Mutating a minibinder against a Hymenoscyphus PRELI/MSF1 domain-containing protein

Target sequence: MKVFSNEETFDYSWEEVSTANWRKYCPWNDKSTHVIAVDTLSRHVDTKTGILRTERLITCKQSAPKWLSSLFGASDTSHVFETSYVDPESKKVTMVSQNLTWSNILSVRESVVYQPLSATRTQFKQDAKVTALCGGWQKVKTAVEDNAVKTFKENAIKGKEGFEAVLEMSRRVFSEERQREQEKMAAS

Starting binder, the first working design: MLSREEAFQAIIFALRLMGIDLNSEEAKEYIEEAEEYLESKGGDVGFDDLLDYIQREYEKRRERQ

The two are predicted to dock like this:
């Protein structure tokens, strides 16, 4: 089993981050290039808590090295199940993902949390757990885990950059719209 | 696409997310405008489109001061 933890600060307010969550995979996201398709399987607001829960099936390009594909079967795509929770009361965005492809030989579980740090900044916390479930010798298990951690880190960078692109575009669009409204009010 | 209940819950979620007091006159105005928007589209509005509509109206108003 391998673990990965990362903490970063985004120079975006909680409100900017939480409202961008439903746009995470919109066309403004041009950096998540490993993602081929995103299907929203369910979306529901819990009436008692006010929490928005979204389930997504994410289809990614498969990038396993030849030796892994030879051992465990080739596939040209991989699937990840993602559940997100947006909670306006606690000011928390939680995203949990799990691999579906090769889930009998490899478990990759990710948790991401966004919380306010200040009025203009949001804290990002990311944790991942990578576990080889395949039978065999420890050296093979370690090699599977090391490859999965490497792939996870590469894709996590792209995913984070994609979300930042959505945040930047959202800020620009709303700033321009506010400026146009102020100009209209001043002219009248 | 969205049921009436789903649309209402999406509107309430968006207002809470933007910090708008659900008991205020401001919230009533947003709800009425969002319902008119849905009617103008004949109900052909997805969850994300409805949230985007409400957020755009909120962003316009928050800068008028």
């Amino acid at each position: 089993m391998k673990v990965f933890s990362n903490e970063e600060t985004f120079d975006y307010s909680w409100e900017e981050v939480s409202t961008a969550n439903w746009r995470k995979y919109c066309p403004w996201n041009d950096k998540s290039t490993h993602v081929i398709a995103v299907d929203t399987l369910s979306r529901h607001v819990d009436t008692k808590t006010g929490i928005l829960r979204t389930e997504r099936l994410i289809t990614c390009k498969q990038s396993a090295p030849k030796w892994l594909s030879s051992l465990f079967g080739a596939s040209d795509t991989s699937h990840v199940f993602e559940t997100s929770y947006v909670d306006p009361e606690s000011k928390k965005v939680t995203m949990v993902s799990q691999n579906l492809t090769w889930s009998n030989i490899l478990s990759v579980r990710e948790s991401v949390v966004y919380q306010p740090l200040s009025a203009t900044r949001t804290q990002f916390k990311q944790d991942a757990k990578v576990t080889a479930l395949c039978g065999g010798w420890q050296k093979v298990k370690t090699a599977v885990e090391d490859n999965a951690v490497k792939t996870f880190k590469e894709n996590a960078i792209k995913g984070k950059e994609g979300f930042e692109a959505v945040l930047e575009m959202s800020r620009r669009v709303f700033s321009e719209e506010r400026q146009r409204e102020q100009e209209k009010m001043a002219a009248s | 696409m969205l049921s009436r209940e789903e649309a209402f819950q999406a509107i309430i979620f968006a207002l809470r997310l933007m910090g708008i007091d659900l008991n205020s006159e401001e919230a009533k105005e947003y709800i009425e405008e969002a319902e008119e928007y849905l009617e103008s589209k004949g109900g052909d509005v997805g969850f994300d489109d409805l949230l985007d509509y409400i957020q755009r109206e909120y962003e316009k108003r928050r800068e008028r001061q």

Every structure and outcome here is computed, and none rests on a binding measurement.

What happens when K60L and E63L are made together in the binder's third helix? Prediction: The modelled interaction gets weaker. L60 rests against target E181 as the lysine did. L63 touches target R178, E181 and Q182 but cannot keep the glutamate's salt bridge to R178. Binder R64 gains a salt bridge to target E181, while binder F13 leaves target W22. Leucines may suit this charged patch poorly, though neither mutation is tested alone.

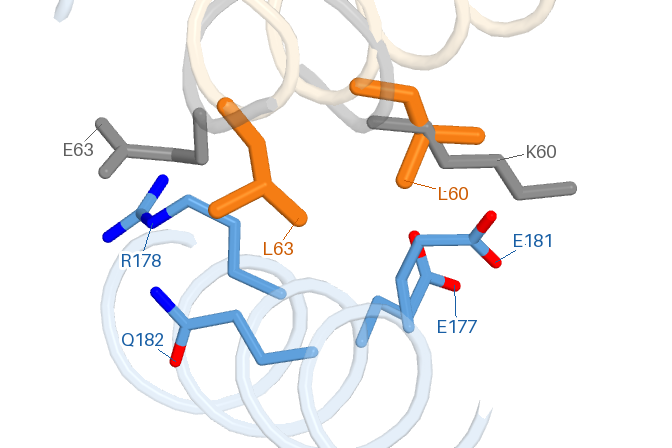
Binder mutations K60L and E63L near target E177, R178, E181 and Q182, with old side chains gray, new ones orange and target residues blue. These views use one predicted model apiece and draw its polar contacts as dashes; the text goes by what most predictions agree on, which may be fewer bonds.

How does the binder fare with D48W, also in helix 3? Prediction: The mutation is predicted to weaken binding. The aspartate paired with target R43, whereas the tryptophan lies against target W22, R43, L52 and T54. Binder E6 takes up a salt bridge to R43, but binder D52 loses its hydrogen bond to W22, and binder Q9 and K60 also lose contacts. The bulky ring probably unsettles the wider fit.

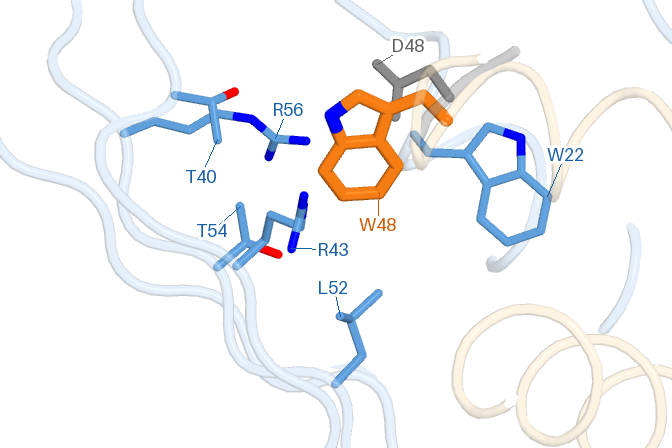
Binder mutation D48W with target W22, R43, L52 and T54.

What does F13I do in the binder's first helix? Prediction: The mutant is a far poorer predicted binder, with no reliable placement on the target. The phenylalanine sat among target W22, V45, L52, V86 and P88. Isoleucine is also hydrophobic, but its shorter, branched side chain presumably cannot fill that space as a flat ring does.

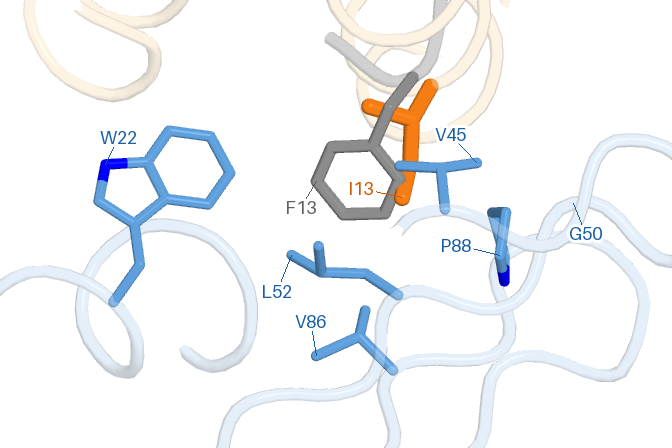
Binder mutation F13I with target W22, V45, L52, V86 and P88.

What if F13I is combined with Q55R in helix 3? Prediction: The calculation strongly disfavors the pair and finds no convincing complex. Binder Q55 hydrogen-bonded to target T19 and R23 and lay against F174. An arginine would bring positive charge close to R23, but F13I alone is this damaging, so the share of Q55R is unknown.

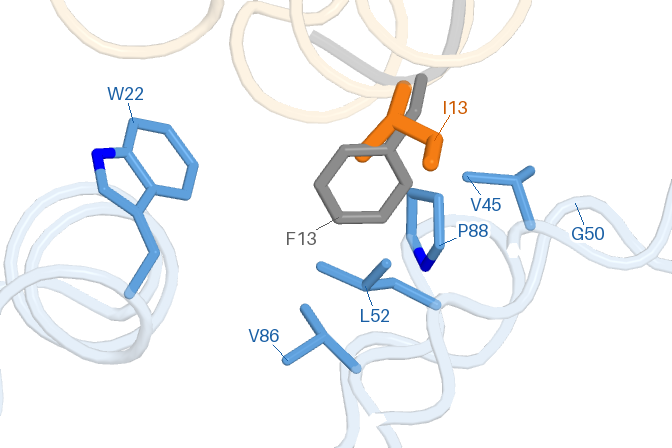
Binder mutation F13I, with the mutant overlaid on the earlier design's pose, beside target W22, V45, L52, V86 and P88.

How do E59D and K60I, neighbors in helix 3, affect the binder? Prediction: The modelled interaction gets much weaker. D59 still meets target F174 but loses the salt bridge to R178, plausibly because aspartate is a carbon shorter. I60 only grazes target E181, which the lysine lay against. Binder Q55 also loses its hydrogen bond to target R23, and binder Q9 and L17 give up some packing. Either mutation could be responsible.

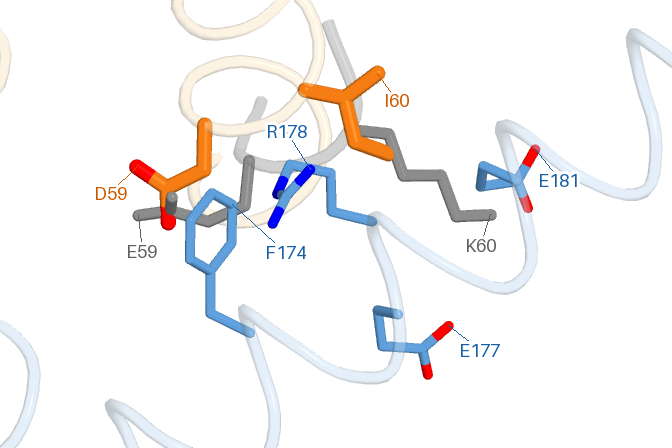
Binder mutations E59D and K60I with target F174, E177, R178 and E181.

What follows from R16I in helix 1 together with K60Y? Prediction: Binding is predicted to weaken sharply, and the binder's position becomes uncertain. Binder R16 lay against target P88 in a loop, and binder K60 against target E181 in a helix. Both long, flexible, positive side chains give way to stiffer neutral ones, and their effects cannot be separated.

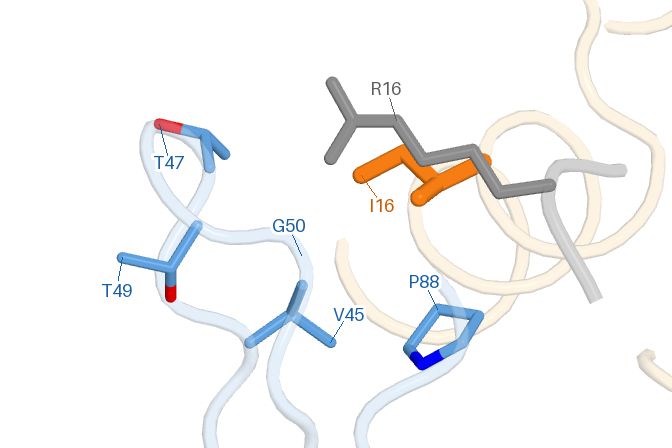
Binder mutation R16I with target V45, T47, T49 and P88.

How does F13I behave alongside A34V in the binder's second helix? Prediction: This mutant is a much poorer predicted binder and cannot be placed with confidence. Binder A34 had no consistent contact with the target. Losing the ring at position 13 is enough to account for the result, so little is learned about the valine.

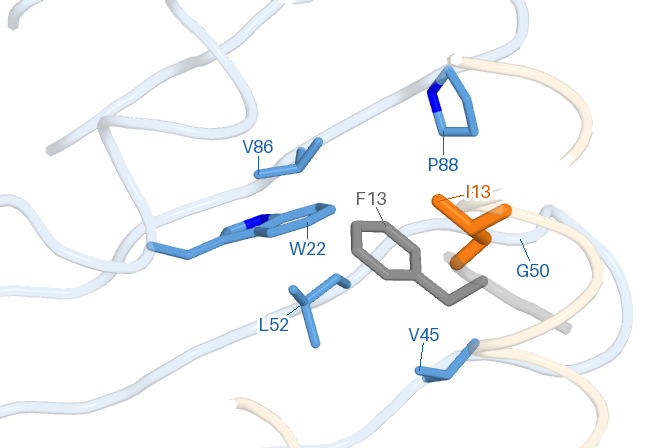
Binder mutation F13I beside target W22, V45, L52, V86 and P88.

What is the effect of R16S with L17M, both in helix 1? Prediction: The pair is heavily disfavored by the calculation, leaving no dependable bound structure. Binder L17 fitted against target W14, S18, T19, W22 and P88, and binder R16 shared P88. Serine offers the proline little surface, and flexible methionine may fit less snugly than leucine. One or both could matter.

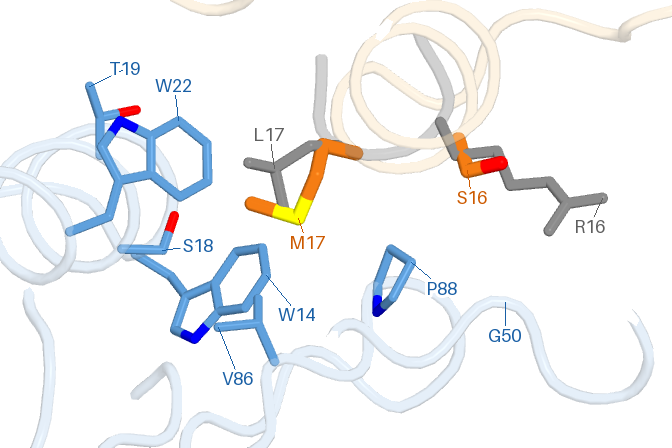
Binder mutations R16S and L17M with target W14, S18, T19, W22 and P88.

What if the binder carries R16A and K60M? Prediction: The modelled interaction is far weaker, with no well-defined arrangement of the two chains. Alanine removes most of the side chain that met target P88, and methionine keeps roughly lysine's length near target E181 without its charge. All three mutants lacking binder R16 fare very badly, which hints that it matters, but each carries a second mutation.

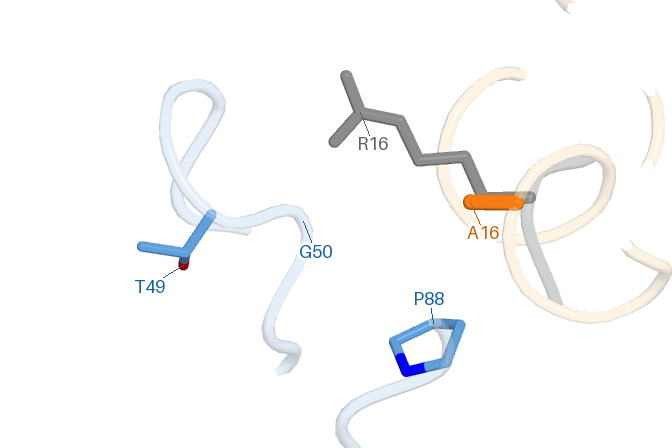
Binder mutation R16A with target T49, G50 and P88.

How does Q55L alone affect the binder? Prediction: It makes a far poorer predicted binder, for which no trustworthy complex emerges. Leucine is close to glutamine in size and could in principle lie against target F174, but it cannot hydrogen-bond to target T19 and R23. Those polar contacts appear to help locate helix 3.

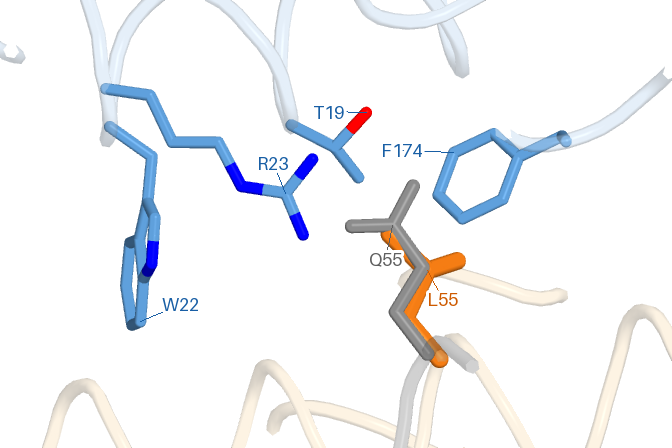
Binder mutation Q55L with target T19, W22, R23 and F174.

What comes of L51F and E63G together in helix 3? Prediction: The pair is predicted to strengthen binding, and both mutations enter the working design. Binder L51 touched target W22, and F51 reaches T19 as well. G63 gives up the salt bridge to target R178 and only brushes that area. Nearby, binder R62 now lies against R178, and binder R64 meets target M185 and forms a salt bridge with E181. Binder L17 loses its packing on target W22, and binder D52 its hydrogen bond to that residue.

The larger ring may fill the space by W22 better, and glycine may let the helix end settle differently. Neither mutation can be credited alone.

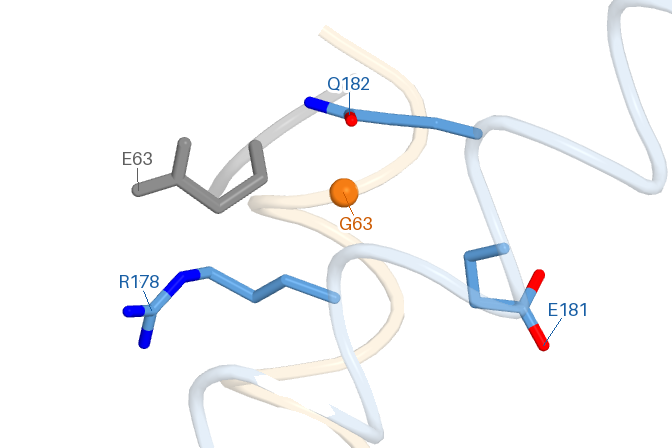
Binder mutation E63G with target R178, E181 and Q182.

What does F13A do to this new working design? Prediction: The modelled interaction weakens drastically, and the binder has no credible placement. Here binder F13 lay against target V45, L52, V86 and P88, a surface that a methyl group can hardly cover. Together with F13I, this suggests that the site needs size and shape as well as hydrophobicity.

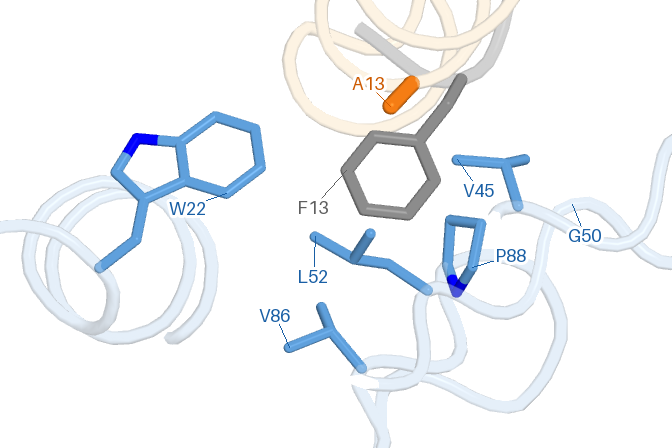
Binder mutation F13A with target V45, L52, V86 and P88.

How does the binder respond to F47Y in helix 3? Prediction: Predicted binding is essentially unchanged, and the working design keeps F47. The phenylalanine touched target R43 and L52, while the tyrosine retains only R43. Binder F51 picks up target L52 and lets go of T19. The rings seem to accommodate the added hydroxyl by trading contacts.

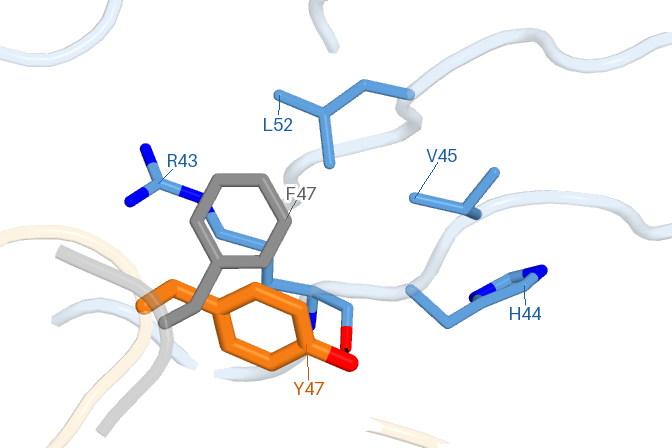
Binder mutation F47Y with target R43, H44, V45 and L52.

What happens with Q55E in the same helix? Prediction: The mutation is disfavored by the calculation. Glutamate keeps the hydrogen bond to target T19 and the contact with F174, and turns the hydrogen bond to R23 into a salt bridge. These contacts do not explain the decline. One possibility is that a charge costs more to shield from water than the neutral amide does.

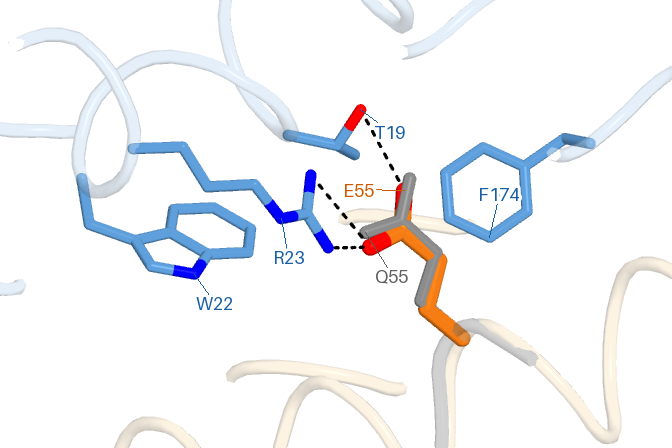
Binder mutation Q55E with target T19, W22, R23 and F174.

What does A10I do in the binder's first helix? Prediction: The modelled interaction gets stronger, and I10 joins the working design. Like the alanine, the isoleucine makes only glancing contact with target V45, so its own contacts do not explain the gain. Binder L17 newly reaches target V86, which may mean that the larger side chain adjusts how helix 1 sits.

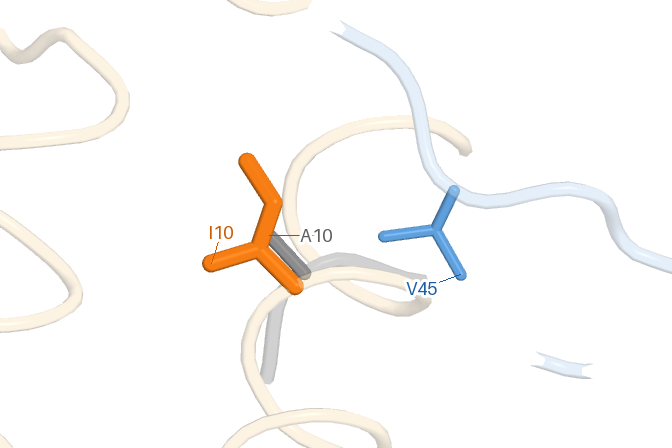
Binder mutation A10I with target V45.

The best design overall carries A10I, L51F and E63G. It is a far better predicted binder than the starting design, and its interface is modelled with confidence.

Final binder sequence: MLSREEAFQIIIFALRLMGIDLNSEEAKEYIEEAEEYLESKGGDVGFDDLFDYIQREYEKRRGRQ

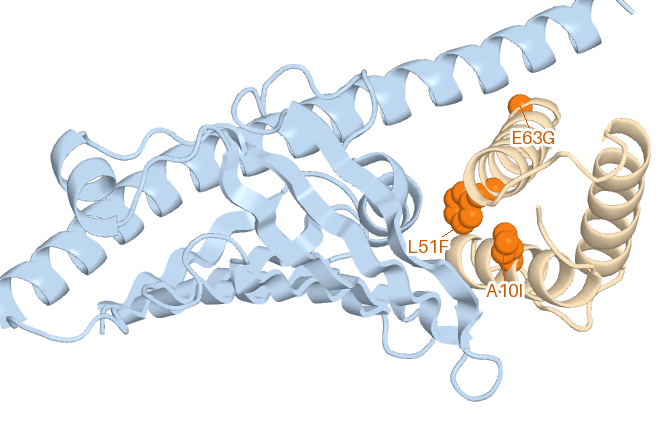
The whole final complex, with the target pale blue, the binder pale orange and the side chains that differ from the start shown as orange spheres.

For this target, the predictions favor a hydrophobic center bordered by well-matched polar groups. The clearest preferences are phenylalanine at binder position 13, against target V45, L52, V86 and P88, and glutamine at 55, hydrogen-bonded to target T19 and R23. Around them, the best design places L17 against target W14, S18, T19, V86 and P88, and aromatic rings at 47 and 51 against target W22. Tyrosine is tolerated at 47, and isoleucine is preferred to alanine at 10. The support for F51 and G63 is joint.

At the edges, binder D48 and D52 pair with target R43 and R23, and binder R16, R56, E59 and R64 pair with target E89, E177, R178 and E181, respectively. Most of these pairs are not tested singly. The predictions argue against isoleucine or alanine at binder position 13, leucine or glutamate at 55, and tryptophan at 48. On the less certain evidence of double mutants, they also discourage replacing binder R16, L17, E59 or K60.